Elongin-B is a ubiquitin-like protein of bilaterian animals that pairs with Elongin-C in several ubiquitin ligase complexes. The site addressed here comprised an exposed strand edge, the adjoining sheet face and loops, and the end of a helix.

Target sequence: MDVFLMIRRHKTTIFTDAKESSTVFELKRIVEGILKRPPEEQRLYKDDQLLDDGKTLGECGFTSQTARPQAPATVGLAFRAALAVLELTL

Starting sequence of the 65-residue minibinder: DDDDVEISVEVVRDPGGRRFYVFVERRNGDRFIFVSNSRAELPEAIRRFADEARREFGLPFEALQ

Computed backbone of the complex, before any changes:
């Protein structure tokens, strides 16, 4: 089943579809192709909840009934918080 | 005359050859990317999101084809 998403960071919005059975990591690969940042620099959110790479979009609560083409679900995207954390761990 | 909207459409092939992107940018810096698995499907991808793009962001549907 397809889910329809808006991936949003600052002034950027990516409109994409994905399989409900695809993983958060696979969604990060789509973002990588567009914004040129690797998955390890990305954080994806549903509302305020950070999404785990290994979970499917369906497991995160994105369903074909709630993430529709005329009303796509929003995925939050951040880079700077992840980069700041990585810098601290060096 | 739509001075607060400037649409720049760029079709960029993913280095893996699997995805095509339409980039739309407003003068205020808002940027929208529509993703498709093929160039032939780009108009359909835009149509699938058109109501949301028009309602939320004011993007002219016809200019994105």
């Amino acid at each position: 089943m397809d889910v329809f998403l808006m991936i949003r960071r600052h002034k950027t919005t990516i409109f994409t579809d994905a399989k409900e059975s695809s993983t958060v990591f696979e969604l990060k690969r789509i973002v990588e192709g567009i914004l040129k940042r690797p998955p390890e620099e990305q954080r994806l959110y549903k509302d305020d909840q950070l999404l785990d790479d290994g979970k499917t979009l369906g497991e995160c609560g994105f369903t074909s009934q709630t993430a529709r083409p005329q009303a796509p679900a929003t995925v939050g995207l951040a880079f700077r918080a992840a980069l700041a954390v990585l810098e601290l761990t060096l | 005359d739509d001075d607060d909207v400037e649409i720049s459409v760029e079709v960029v092939r993913d280095p893996g050859g699997r995805r095509f992107y339409v980039f739309v940018e407003r003068r205020n810096g808002d940027r929208f990317i529509f993703v498709s698995n093929s160039r032939a499907e780009l108009p359909e991808a835009i149509r699938r999101f058109a109501d949301e793009a028009r309602r939320e962001f004011g993007l002219p549907f016809e200019a994105l084809q």

In the starting model, R31, I33 and V35 of the binder's third strand formed backbone hydrogen bonds with target K11, T13 and F15. The binder's helix covered the sheet face around target F4, M6 and F15, and its second strand lay against target I34. All structures and outcomes were computed rather than measured, with each effect judged by comparing predicted interfaces.

The first mutant, N28Q, lengthened a binder loop residue that had a backbone hydrogen bond to target K11. Computed binding went down, and the binder could no longer be placed reliably on the target. The extra methylene group may have fitted poorly in the turn before the pairing strand.

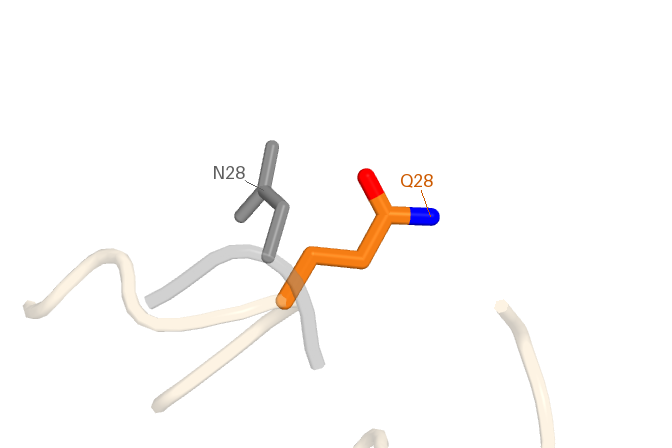
The N28Q site, with the old side chain gray and the new one orange; target residues, blue in other close-ups, are too distant to appear. Dashes in these pictures mark polar contacts in a single prediction; a bond that most other predictions lack is treated as absent in the text.

D30E+I33V+F34Q altered the third strand, where D30 grazed target K11, I33 packed against target I14 and I34, and F34 rested on target F15. This mutant was expected to be a weaker binder and had no dependable bound structure. Replacing an aromatic neighbor of F15 with a polar amide was a plausible cause, although the mutations were not separated.

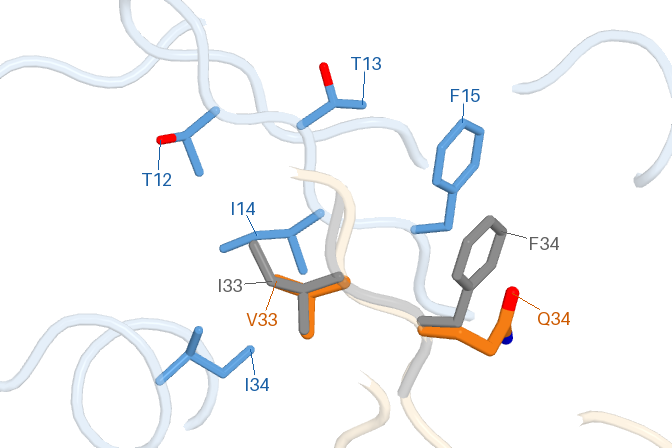
I33V and F34Q beside target T12, T13, I14, F15 and I34.

I33L moved the side-chain branch of the binder residue that paired with target T13 and F15 and touched I14 and I34. Computed binding fell, and the docking became uncertain. Because leucine matches isoleucine in size and hydrophobicity, the loss probably reflected its shape or its lower preference for strands.

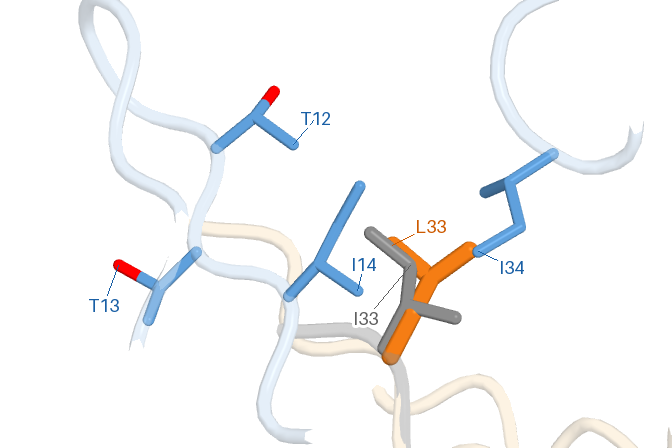
I33L with target T12, T13, I14 and I34.

F32L+I33M+V35T changed the same isoleucine together with F32, which lay on target T13 and F15, and V35, which paired with target F15 and touched T16. The prediction was for weaker binding, with no well-defined complex. Loss of a ring, added flexibility and added polarity could each have loosened the strand.

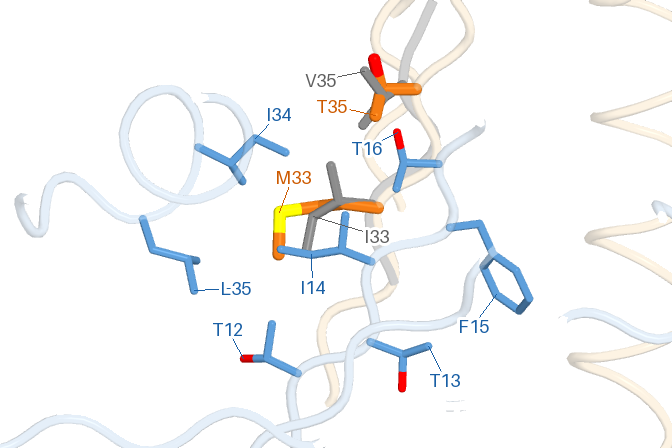
I33M and V35T near target T12 through T16, I34 and L35.

N28W+R31Y+F49L spanned three parts of the binder. N28 bonded to target K11, R31 paired with the target strand and hydrogen-bonded to T12, and F49 in the helix sat among target F4, F15, T16 and P72. Computed binding decreased. No trustworthy arrangement emerged, so crowding by the new rings could not be distinguished from poorer filling by leucine.

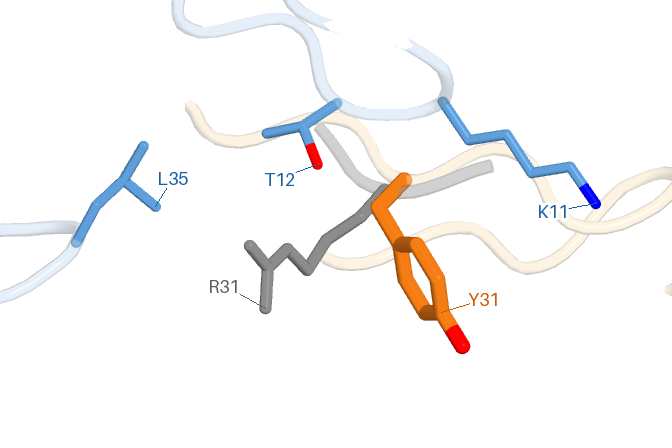
R31Y alongside target K11, T12 and L35.

F49I+D51E+R55Q was confined to the helix. Besides F49 and its hydrophobic contacts, it involved D51, which had no stable partner, and R55, which hydrogen-bonded to the backbone of target Q70. The mutant was expected to bind more weakly, and its position was unresolved. A second loss involving F49 suggested, without proving, that the ring mattered.

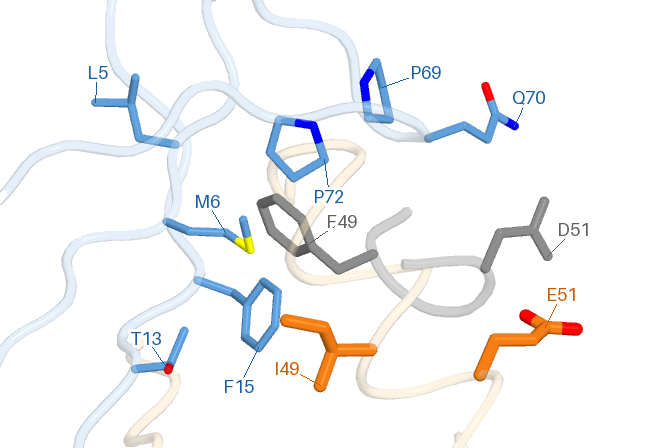
F49I and D51E, overlaid on the earlier design's pose, near target M6, F15, P69, Q70 and P72.

In Y21W+D30A+D51K, the original tyrosine of the second strand touched target I34, D30 only brushed target K11, and D51 made no lasting contact. Computed binding stayed about level, and the starting design remained the best design so far. W21 still met I34, A30 and K51 gained no partners, and binder R55 lost its bond to target Q70. Either ring apparently could cover I34, and neither aspartate seemed essential.

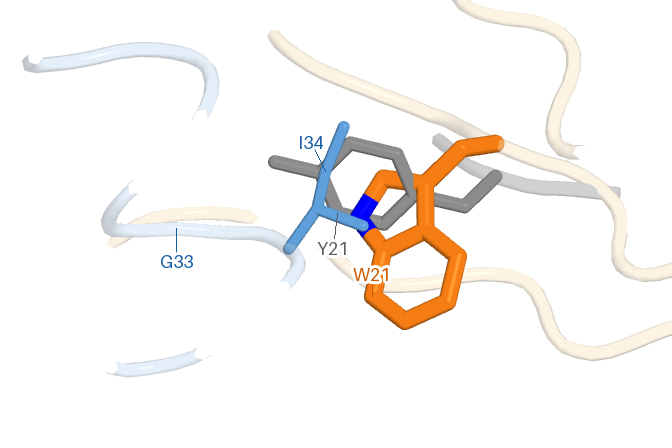
Y21W next to target G33 and I34.

G29E added an acidic side chain at the start of the third strand, where glycine lay in marginal contact with target K11. Computed binding went down despite the nearby lysine, and no reliable complex was obtained. The turn may have needed a backbone conformation that glycine adopts most easily.

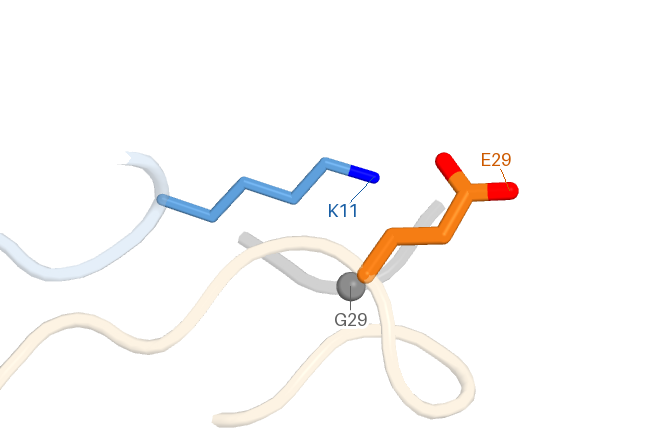
G29E and target K11.

I33M alone placed an unbranched side chain at the binder position facing target I14 and I34. A weaker binder was predicted, without a settled orientation. As with leucine, hydrophobicity appeared insufficient, pointing to a role for branching at the beta carbon, which favors an extended backbone.

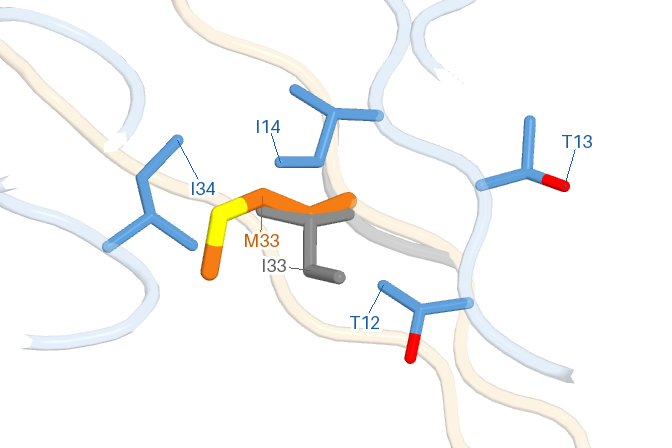
I33M among target T12, T13, I14 and I34.

F32L+F34W+E52D changed both strand phenylalanines that contacted target F15 and shortened a helix residue lying against target P72. Computed binding dropped, leaving the new contacts undetermined. Shrinking one neighbor of F15 while enlarging another may have spoiled the fit, though E52D could also have contributed.

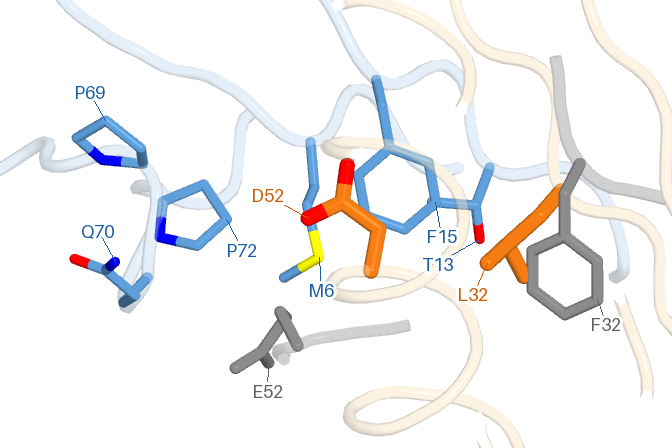
E52D and F32L, superimposed on the earlier design's pose, with target M6, T13, F15, P69, Q70 and P72.

Y21E+I33L+R55L replaced two binder residues touching target I34 and the arginine bonded to target Q70. The result was expected to be a weaker binder and could not be docked with confidence. I33L had been unfavorable alone, and a charge beside the nonpolar I34 may have added to the cost.

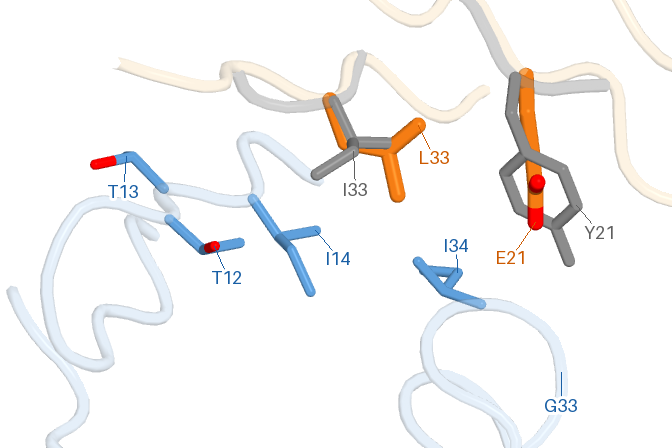
I33L and Y21E near target T12, T13, I14, G33 and I34.

D14S+N28Q+F57W involved a loop aspartate with no persistent contact, the asparagine bonded to target K11, and a helix phenylalanine covering target M6, R8 and F15. Computed binding declined, and the bound geometry was unclear. N28Q could have sufficed for this, so the effect of the larger ring remained unknown.

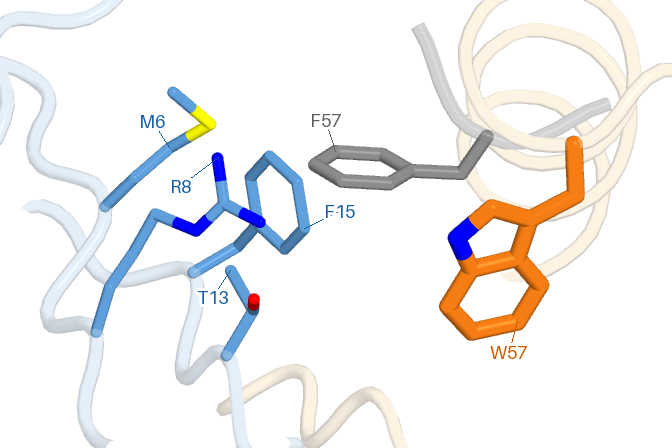
F57W with target M6, R8, T13 and F15.

E52N put a shorter, neutral side chain at the helix position resting on target P72. Computed binding went up, and this mutant became the best design so far. N52 kept that contact and also met target Q70. A compact amide probably sat more comfortably against this proline-containing loop than a carboxylate, which is costly to shield from water.

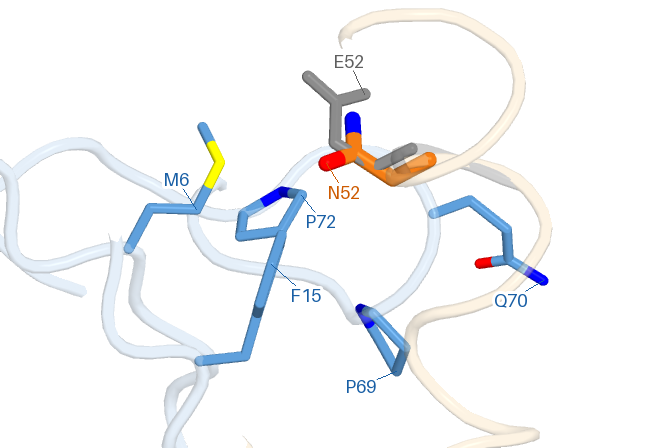
E52N facing target M6, F15, P69, Q70 and P72.

N37H, made on the E52N background, changed a loop residue just beyond the third strand that had no regular contact with the target. Computed binding rose sharply, and the mutation was kept. H37 hydrogen-bonded to target D17, and the bond from binder R31 to target T12, seen in the starting model, reappeared. The imidazole presumably reached a carboxylate that asparagine could not, extending the interface.

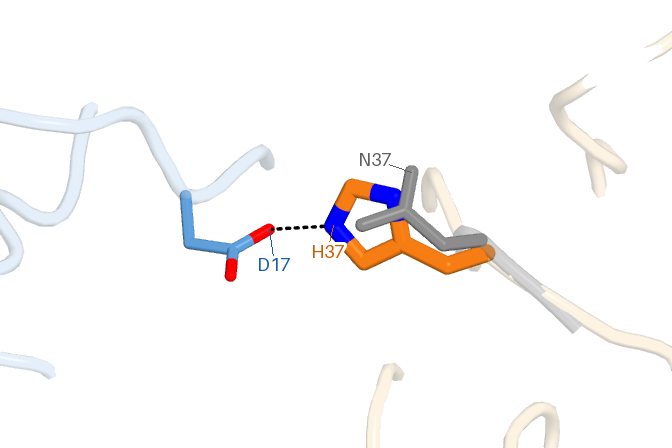
N37H and target D17.

G29W introduced a bulky ring at the binder glycine that skimmed target K11. The mutant was expected to be a much weaker binder than the best design so far. W29 gained no packing, while binder R55 lost its bond to target Q70 and binder F57 lost contact with target M6. These distant changes suggested a strained turn that shifted the binder, consistent with G29E.

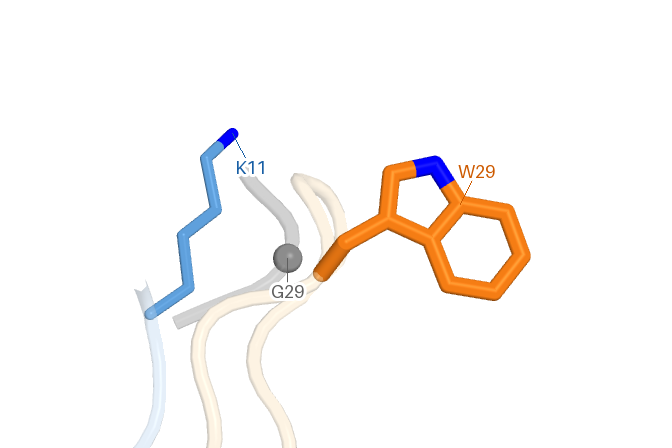
G29W beside target K11.

E6V+I33V+E56R replaced two binder glutamates without steady contacts, in a loop and the helix respectively, and trimmed the isoleucine against target I14 and I34. Computed binding went up by a large margin, and all three mutations were carried forward. V6 remained uninvolved, V33 preserved the strand pairing and packing, and R56 lay against target M6, although close to the like-charged target R8. Binder R31 lost its bond to target T12. Valine retains the beta branch that leucine and methionine lack, which may explain why it was accommodated here, but the gain could not be assigned to any one mutation.

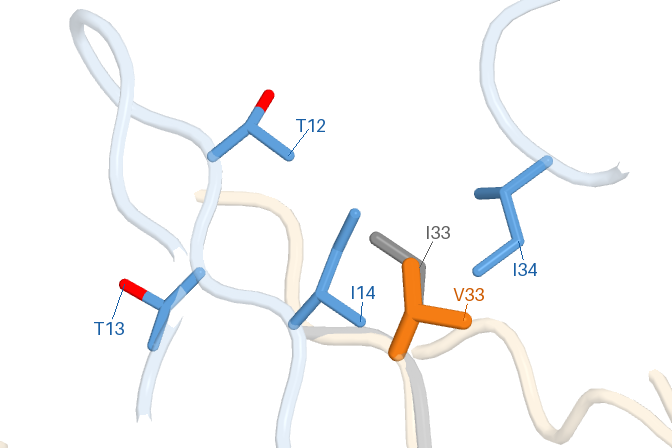
I33V with target T12, T13, I14 and I34.

N52S further shortened the helix residue that, in this background, touched target P72. Computed binding was essentially unchanged, so N52 was retained. S52 hydrogen-bonded to the backbone of target P69 and contacted Q70 and P72; binder A53 reached target F15, while R56 left target M6. The gains and the loss may have offset each other.

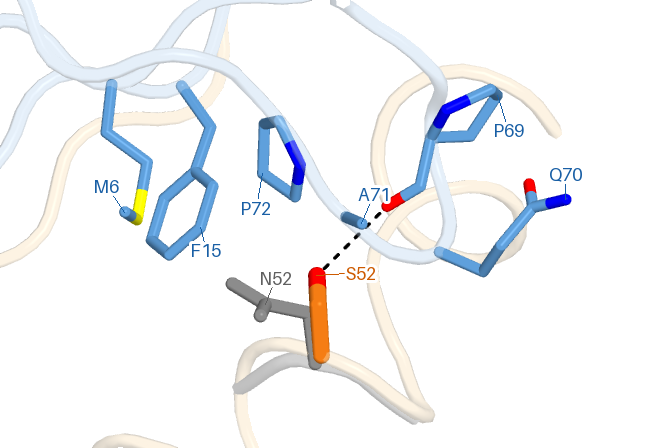
N52S near target M6, F15 and P69 through P72.

F23P substituted proline for a second-strand phenylalanine that leaned on target I34. Computed binding fell steeply. P23 made no sustained contact with the target. Besides removing the ring, proline lacks a backbone amide hydrogen and probably disturbed the binder's own sheet.

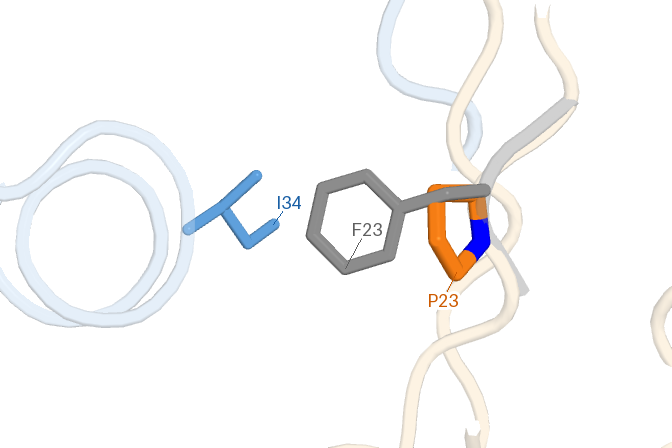
F23P and target I34.

The best design overall was E6V+I33V+N37H+E52N+E56R. It had a confidently predicted interface and was expected to be a much stronger binder than the starting design.

Final sequence: DDDDVVISVEVVRDPGGRRFYVFVERRNGDRFVFVSHSRAELPEAIRRFADNARRRFGLPFEALQ

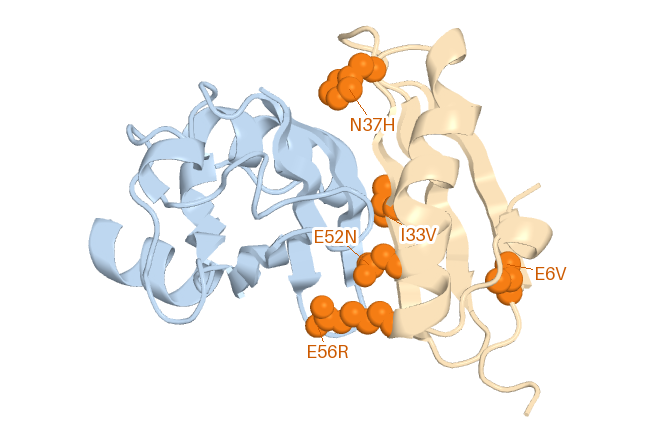
The final complex, with the target pale blue, the binder pale orange and the side chains that differ from the start shown as orange spheres.

Taken together, the predictions favored a binder that paired a strand with target K11 through F15 and covered the nonpolar surfaces on both sides. On one side, binder position 33 suited a beta-branched valine or isoleucine against target I14 and I34, supported by aromatic residues at binder positions 21 and 23. On the other, binder F32, F34, F49 and F57 surrounded target F15; every mutant that altered them lowered computed binding, though none was changed alone. At the rim, the models preferred histidine at binder position 37 opposite target D17 and a small, neutral polar residue at 52 beside target P72, while arginine at 56 was supported only as part of a combination. They disfavored leucine or methionine at binder position 33, glutamine at 28, glutamate or tryptophan in place of G29, and proline at 23 within the binder's sheet.